# Reading the interface between a minibinder and PC4

The starting design is a helical minibinder of 65 residues, modelled with two of its helices lying against the strands and loops of its target, transcriptional coactivator p15 (PC4) from Medicago truncatula.

Target sequence: MSSNNYEYICPNHRLIRNLGGNGTMVTIQYSGVKLVSIRRFHWVKGERRPSKGISLTVQQWLNLKKNMDAIEKAYHERSAYSESDPDDEIVVCDLGSSKDGHKMVCVKSWKKQIRIDIRECYFEDGIRKNGRKGISLPMKRWIKLRSCIRQIDNAVDKELRKLRKLQKH

Starting design: MTERERREYKIRLLARQALLDILAAAAMGLSREERQRIVEVNQRKAEKYGGFSPEQLAELRRAAQ

Computed backbone of the complex, before any changes:
């Protein structure tokens, strides 16, 4: 039985959790398959529209969940130093390949604030380059994201069960 | 934090970043030559802070193979 317990936001997006006052939300995104979307939404002419962010396949969502402790450890490690250099990032993990490149999680300093950045990347001459698709979360929004893992899992439960069956044979 | 401690911290960060980049590049299907290029780029960056240890370099080179 399909339940539409999740609030309609705009075409192809249903709300799972609002992560803060700047319009950043976790949604179920429909684009032929269900995706876990973490992105900003803004009003354009009386309609809510998706803006910058990232969309995760269910497998990429599982990889993010698997690494949440490591991400927070990196956040606290970086935060323990009073000196912040924009170039001093901690690369935590790879969420997996996509048609547009790999999605990676990094902990970065930006304007004296430590951020968790989830972003597409690629390589050019041995240098990792950040793609334009991504989202940078302060710890307060990260905590809200982590607090709704069960809600996210429930929203993609059918897809999670399919993945578990394939990985077992 | 002393300047030596800061340099050591930056080297440790670069070594971790380089290893993850090599592994990500391998998962993306980049060639061995391209993965070795990642080692070279990060080794050069690390020289500004005193360079990778032999143990760190061995790990990175092993991962790039």
């Amino acid at each position: 039985m399909s339940s539409n317990n999740y609030e309609y936001i705009c075409p192809n997006h249903r709300l799972i959790r609002n992560l803060g006052g700047n319009g950043t939300m976790v949604t179920i995104q429909y684009s032929g398959v269900k995706l876990v979307s973490i992105r900003r939404f803004h009003w354009v002419k009386g309609e809510r529209r998706p803006s910058k962010g990232i969309s995760l396949t269910v497998q990429q969502w599982l990889n993010l969940k698997k690494n949440m402790d490591a991400i927070e450890k990196a956040y606290h490690e970086r935060s323990a130093y009073s000196e912040s250099d924009p170039d001093d990032e901690i690369v935590v993990c790879d969420l997996g390949s996509s048609k547009d490149g790999h999605k990676m999680v990094c902990v970065k300093s930006w304007k004296k604030q430590i951020r968790i950045d989830i972003r597409e990347c690629y390589f050019e001459d041995g240098i990792r380059k950040n793609g334009r698709k991504g989202i940078s979360l302060p710890m307060k929004r990260w905590i809200k994201l982590r607090s709704c893992i069960r809600q996210i899992d429930n929203a993609v439960d059918k897809e999670l069960r399919k993945l578990r069956k394939l990985q077992k044979h | 934090m002393t300047e030596r401690e800061r340099r050591e911290y930056k080297i440790r960060l670069l070594a971790r970043q380089a290893l993850l980049d090599i592994l990500a590049a391998a998962a993306m299907g980049l060639s061995r030559e391209e993965r070795q290029r990642i080692v070279e780029v990060n080794q050069r960056k690390a020289e500004k802070y005193g360079g990778f240890s032999p143990e760190q370099l061995a790990e990175l080179r092993r991962a790039a193979q």

The binder's first helix supplies most of the interface. Near its beginning, R6 and K10 form salt bridges with target E83 and D85, while Y9 rests against target Y81. In the middle, L13, Q17 and L20 follow a hydrophobic target strand made of I90, V91 and V92, and D21 pairs with target R128. At the far end, A24, A25 and M28 gather around target F123, joined by L30 from the following loop. The second helix brings R37, I38 and V41 to the target turn around D125, G126 and I127.

Every structure and binding effect described here is computed, and none has been measured. Each mutant is made from the best design so far, called the template, and compared with it. All substitutions are in the binder.

## Along the first helix

The first mutant, Q17R, is predicted to bind better than the starting design. Q17 lies against target V91 and forms a hydrogen bond with target R128. Arginine keeps the V91 contact but gives up the hydrogen bond and puts a positive charge near R128, and binder R6 loses its close packing with target E83. These changes do not explain the gain, although a positive side chain may suit the nearby acidic target residues D87 and E89. Q17R becomes part of the template.

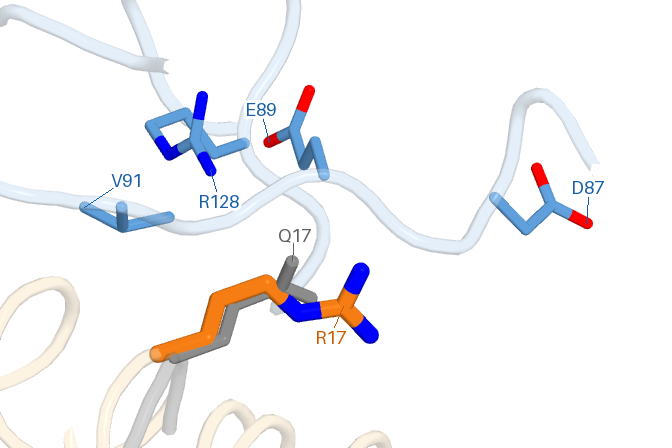
Q17R, with the old side chain in gray, the new one in orange, and target D87, E89, V91 and R128 in blue. Here and below, any dashes link polar atoms that lie close in one sampled model; only those that persist from model to model count as bonds in the text.

Two turns along the helix, A24V ranks about the same as the template. Alanine sits among target H102, M104 and F123, and valine keeps these neighbors while also reaching target D94. Nearby, binder L20 trades target V92 for C93 and M104. There seems to be room for a small branched side chain but no net reward for adding one, so A24 stays.

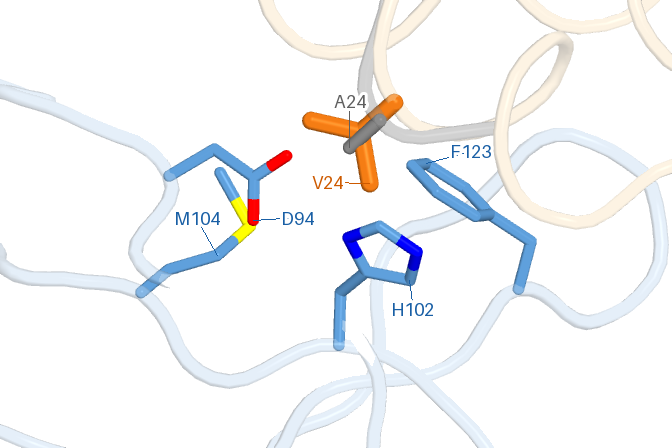
A24V among target D94, H102, M104 and F123.

The double mutant Y9W/R16V leaves predicted affinity essentially unchanged. Where tyrosine touches target Y81, tryptophan also meets R78 and D88 and forms a hydrogen bond with E77. At binder position 16, arginine's contact with target I90 gives way to a valine that only grazes V91. Binder R17 also gains a salt bridge with target E89. The substitutions may offset each other or may each matter little, and neither is kept.

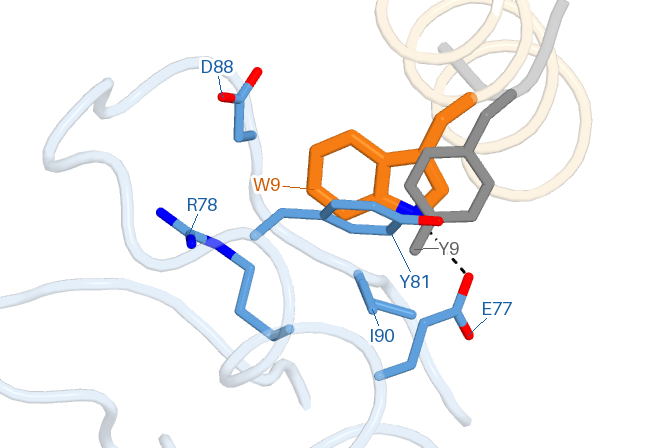
Y9W with target E77, R78, Y81, D88 and I90.

## The target's G126 turn and neighboring strands

On the second helix, V41L makes no clear difference to the ranking. Valine touches target G126 and I127, whereas the longer leucine touches only G126. Binder L20 and A24 lose some hydrophobic contact, while R17 gains a hydrogen bond to the backbone of target E89. Extra length appears to buy nothing at this turn, and the template keeps V41.

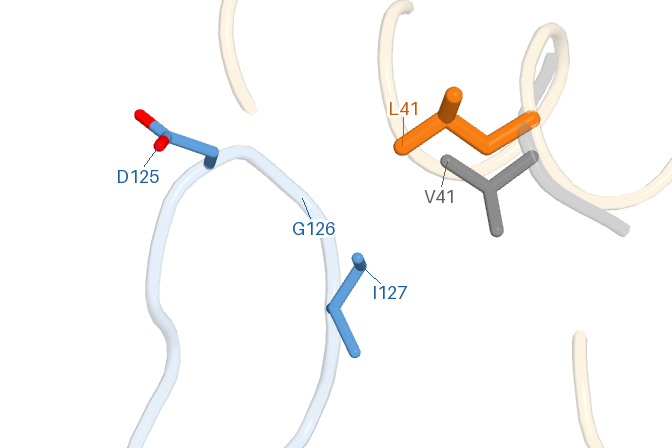
V41L beside target D125, G126 and I127.

L13I is predicted to bind about as well as the template. Leucine rests on target I90, and isoleucine preserves that contact while adding one with target D88. The two side chains are equal in size and both hydrophobic, which probably lets either cover I90. L13 remains.

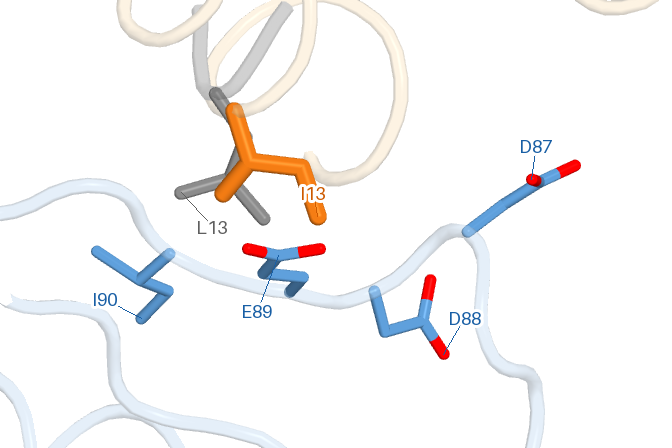
L13I beside target D87, D88, E89 and I90.

With A24Q, predicted affinity decreases sharply. Glutamine retains alanine's contacts with target H102, M104 and F123 and even adds hydrogen bonds to D94 and H102, though binder L20 loses touch with target V92. A site that accepts valine may be too tight for this longer side chain. A buried amide also has to shed its water, a cost that new hydrogen bonds do not always repay. The substitution is dropped.

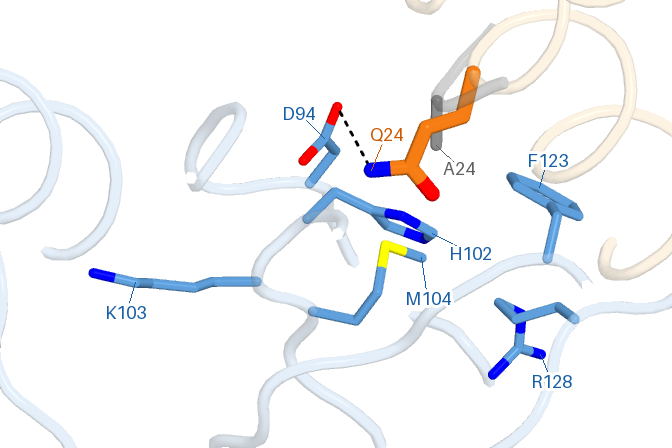
A24Q with surrounding target residues including D94, H102, M104 and F123.

Back on the second helix, I38F ranks level with the template. Phenylalanine keeps isoleucine's contacts with target F123 and G126 and extends to I127. However, binder A25 loses target F123, A24 loses target M104, and R37 loses a salt bridge with target D125, while R17 gains one with target E89. The larger ring seems to redistribute contacts without improving the overall fit, so I38 stays.

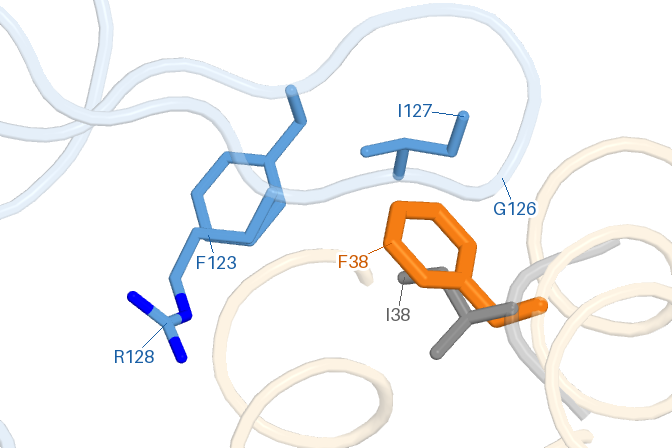
I38F near target F123, G126, I127 and R128.

The mutant L13A is predicted to bind far worse. Alanine is too short to reach target I90 as leucine does, and it finds no other lasting partner. A new hydrogen bond from binder R16 to the backbone of target V92 does not make up the loss. Read alongside L13I, this suggests that hydrophobic bulk over I90 matters more than its exact branching. The template retains leucine.

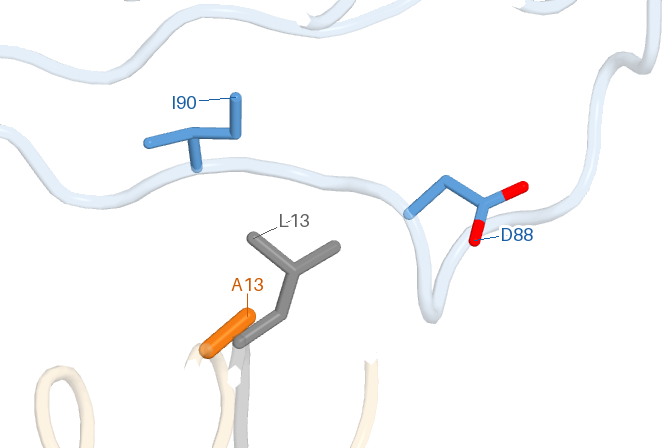
L13A opposite target D88 and I90.

## Around target F123, R128 and V91

D21W/K45R, with one substitution in each helix, ranks better than the template. D21 touches target F123 and forms a salt bridge with R128. Tryptophan gives up that bridge but spreads across target M104, F123, I127 and R128. On the second helix, K45 has no consistent partner, whereas arginine forms a salt bridge with target D87. Binder R17 also no longer sits close to the like charge of target R128.

Broader packing, the new charge pair and reduced repulsion could all contribute, and this mutant cannot separate them. Both substitutions join Q17R in the template.

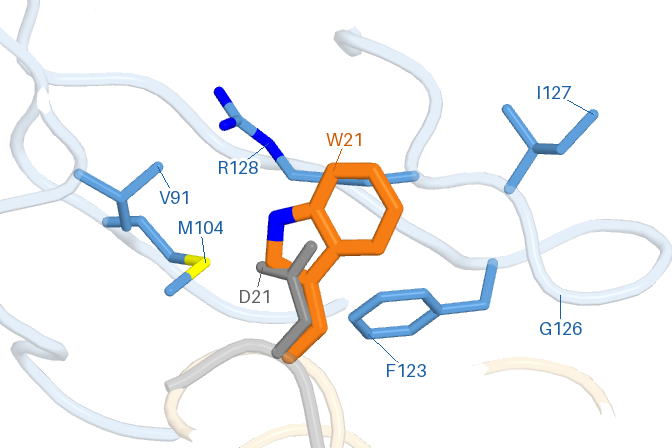
D21W with target V91, M104, F123, G126, I127 and R128.

Changing the same position again, W21N leaves predicted affinity about where it is. Asparagine loses the ring's contacts with target M104 and I127, keeps F123 and R128, and forms a hydrogen bond with R128. Binder R17 meanwhile gains hydrogen bonds to the target backbone at D87 and E89. With R45 present, a large aromatic at position 21 is apparently dispensable, perhaps because polar contacts can stand in for it. The template keeps W21.

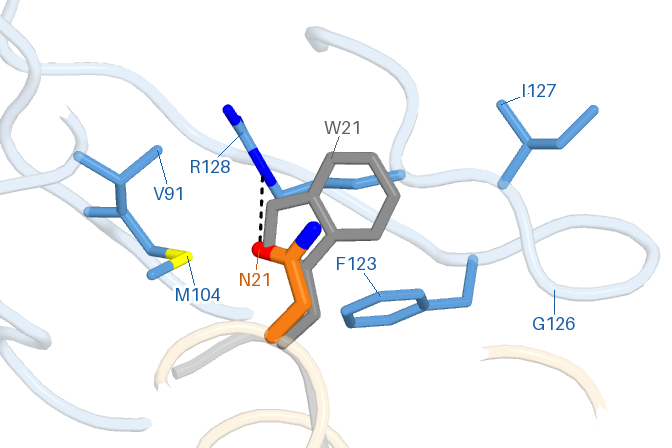
W21N with nearby target residues including M104, F123, I127 and R128.

One turn farther on, A25L ranks far worse. Leucine touches target F123 just as alanine does, but binder A24 and M28 both lose their contacts with that ring, and W21 loses target I127. The likely reason is that the larger side chain acts as a wedge, holding its neighbors away from the target. A25 stays.

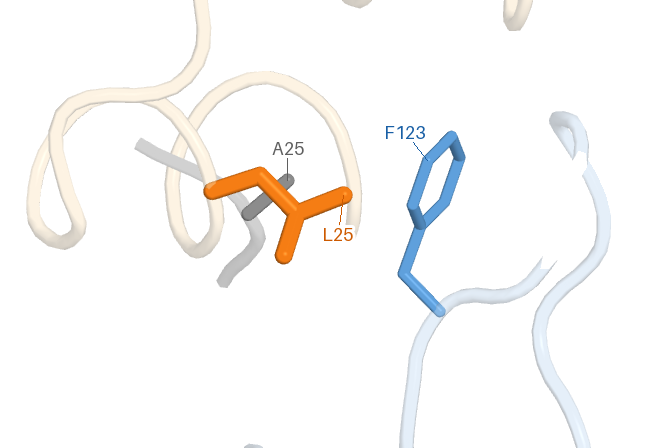
A25L next to target F123.

Predicted affinity decreases with L20Q. Both side chains lie against target V91, and the mutant even gains a salt bridge between binder R16 and target E77. The difference is probably in the quality of the contact, since a polar amide is a poorer partner than leucine for a hydrophobic stretch of strand. L20 is retained.

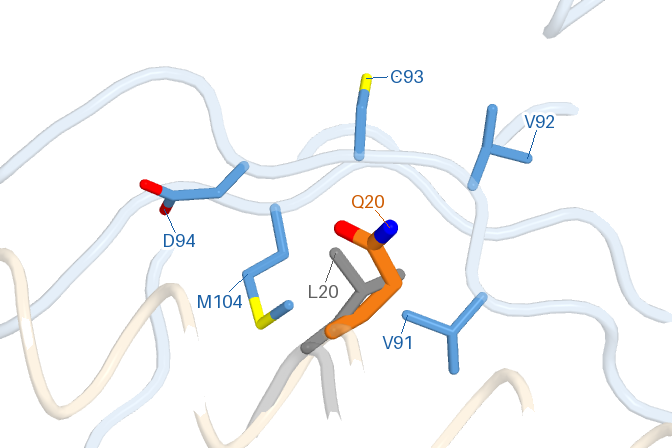
L20Q alongside target V91, V92, C93, D94 and M104.

The same exchange three residues along, L23Q, is predicted to bind better. Neither leucine nor glutamine makes a lasting contact with the target here. Around them, binder A24 picks up target M104 as W21 loses it, and M28 trades target G101 for Y122. These small shifts offer no clear explanation, though a polar residue may suit a position outside the interface or subtly alter how the helix sits. L23Q is carried forward with Q17R, D21W and K45R.

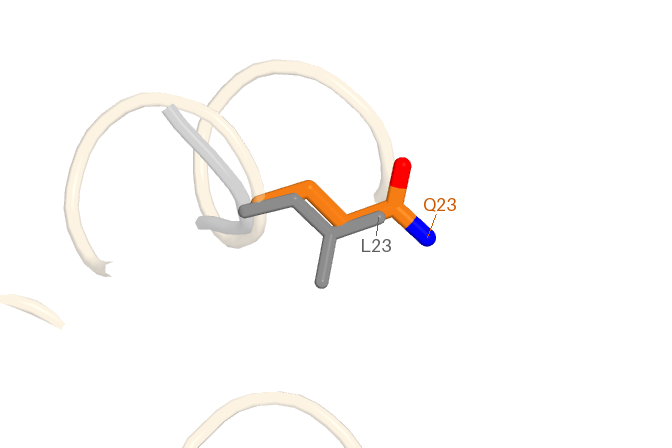
L23Q, with no target residue close enough to be drawn.

A24G brings a large decrease in predicted affinity. Alanine's methyl group nestles against target H102, M104 and F123, whereas glycine only brushes D94, H102 and F123. Binder M28 also loses target Y122. Removing the methyl probably leaves a gap, and glycine's flexibility may weaken the helix as well. The template keeps alanine.

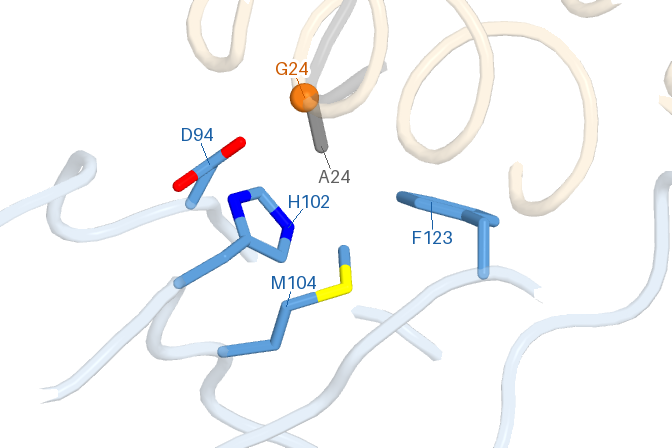
A24G facing target D94, H102, M104 and F123.

## The target's acidic stretch and I90

The double mutant L13G/Y49F ranks far worse. In the template, L13 lies against target D88 and I90, and Y49 on the second helix touches target D87 and forms a hydrogen bond with it. The mutant cannot be placed reliably on the target, so its contacts are unknown. Losing the side chain at position 13 could be enough, given L13A, but removal of the tyrosine hydroxyl may also contribute. Neither substitution is kept.

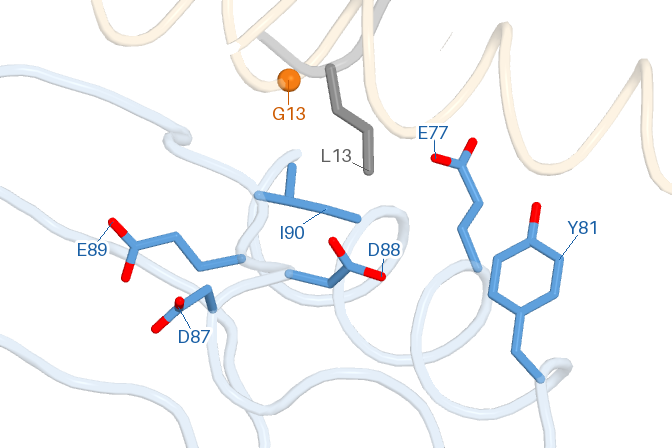
L13G with target E77, Y81, D87, D88, E89 and I90.

Near the start of the first helix, R6K has no appreciable effect on predicted binding. Lysine forms a salt bridge with target E83 just as arginine does, which suggests that either positive side chain serves at this edge of the interface. R6 stays in the template.

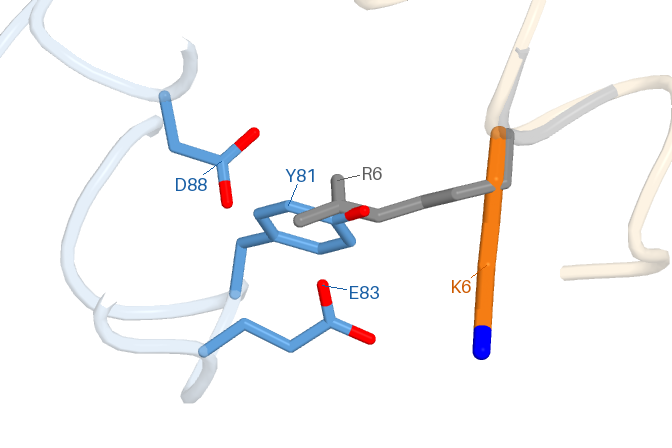
R6K near target Y81, E83 and D88.

L13Y/R37N is predicted to bind much worse. Tyrosine still touches target I90 and adds hydrogen bonds to the backbone of E89 and V91, but it loses leucine's contact with D88. Asparagine at position 37 only skims target D125 and G126, where arginine lies firmly against them. Binder W21, A24 and M28 also lose contact with target I127, M104 and Y122, respectively. The bulky ring may shift the first helix, the shorter residue may loosen the second, or both may happen. The pair is discarded.

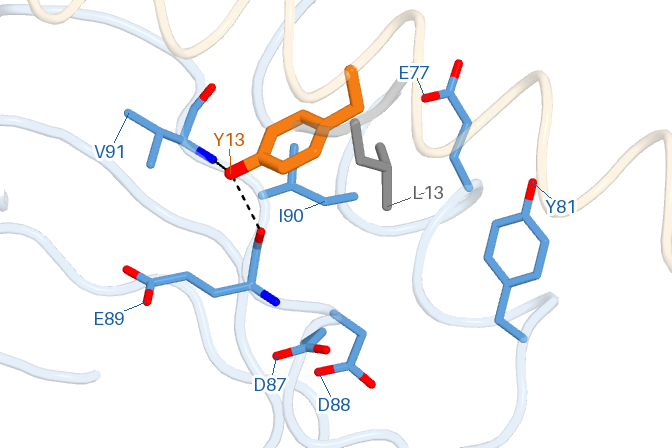
L13Y with nearby target residues including D88, E89, I90 and V91.

## The pocket formed by target H102, M104 and F123

With A24L, the design ranks far worse than the template. Leucine touches alanine's partners, target H102, M104 and F123, and adds D94. Elsewhere on the helix, binder R16 loses its hydrogen bond to the backbone of target V91, and M28 loses target Y122. Since hydrophobic leucine and polar glutamine both fare so poorly, excess size looks like the shared problem. A24 is retained.

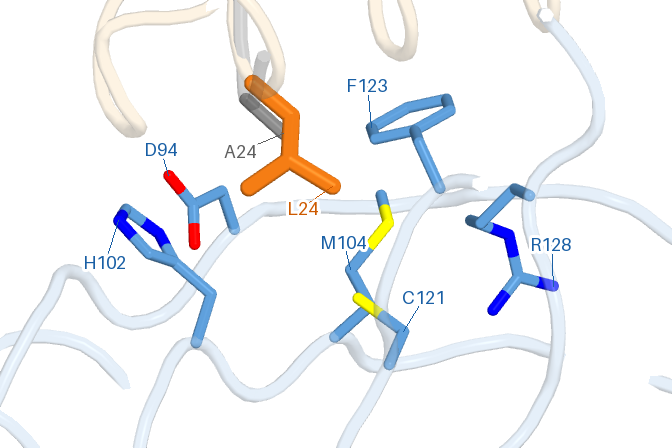
A24L among target D94, H102, M104, C121, F123 and R128.

Predicted affinity decreases steeply for A24I/I38V. Isoleucine at position 24 touches target D94, H102 and M104 but loses alanine's contact with F123, while valine at position 38 keeps the existing contacts with target F123 and G126. Along the first helix, R16 loses its hydrogen bond to target V91, and L20 and W21 change partners. Crowding at position 24 would fit the other large residues tried there, but neither substitution is tested alone, so I38V may share the responsibility. The template is unchanged.

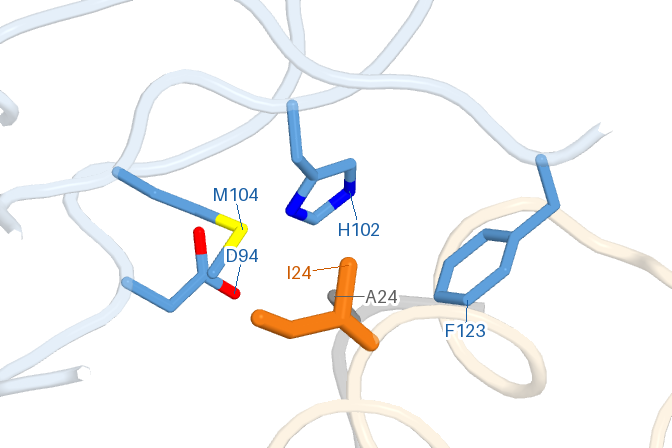
A24I with target D94, H102, M104 and F123.

## The whole interface

The best design overall is Q17R/D21W/L23Q/K45R. It ranks far better than the starting design, and its interface is modelled with confidence.

Final design: MTERERREYKIRLLARRALLWIQAAAAMGLSREERQRIVEVNQRRAEKYGGFSPEQLAELRRAAQ

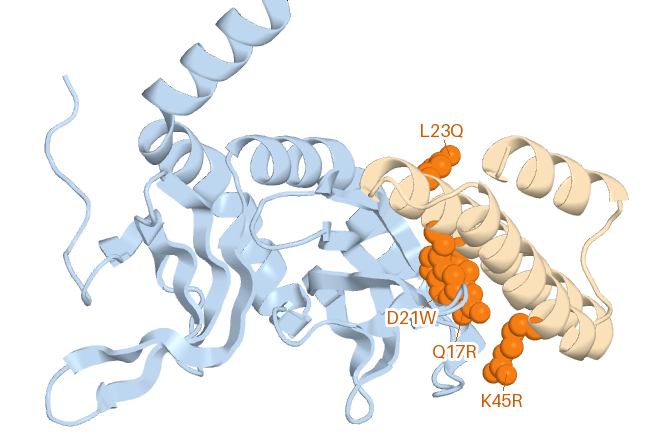
The final complex, with the target in pale blue, the binder in pale orange, and the side chains that differ from the start as orange spheres.

The predictions favor a binder that covers the target's I90 to V92 strand with medium-sized hydrophobic side chains: leucine or isoleucine at position 13, and leucine at position 20. Around target F123 they favor small residues that let the helix come close, with alanine or valine at position 24 and alanine at 25. Positions 21 and 38 are more forgiving, accepting tryptophan or asparagine and isoleucine or phenylalanine, respectively.

Around this core, the favored design sets positive side chains against the target's acidic stretch. Arginine or lysine at position 6 pairs with target E83, K10 with D85 and D88, and R45 with D87, although the benefit of R45 is not separated from that of the change at position 21. Arginine is also preferred to glutamine at position 17, and glutamine to leucine at 23, for reasons the contacts leave open.

The predictions argue against shrinking position 13 to alanine, putting a polar amide at 20, stripping 24 down to glycine, or placing a residue as large as leucine at 24 or 25. Extra contacts and hydrogen bonds are a poor guide on their own: on this surface, predicted binding depends more on side chains that fit their own sites and leave their neighbors in place.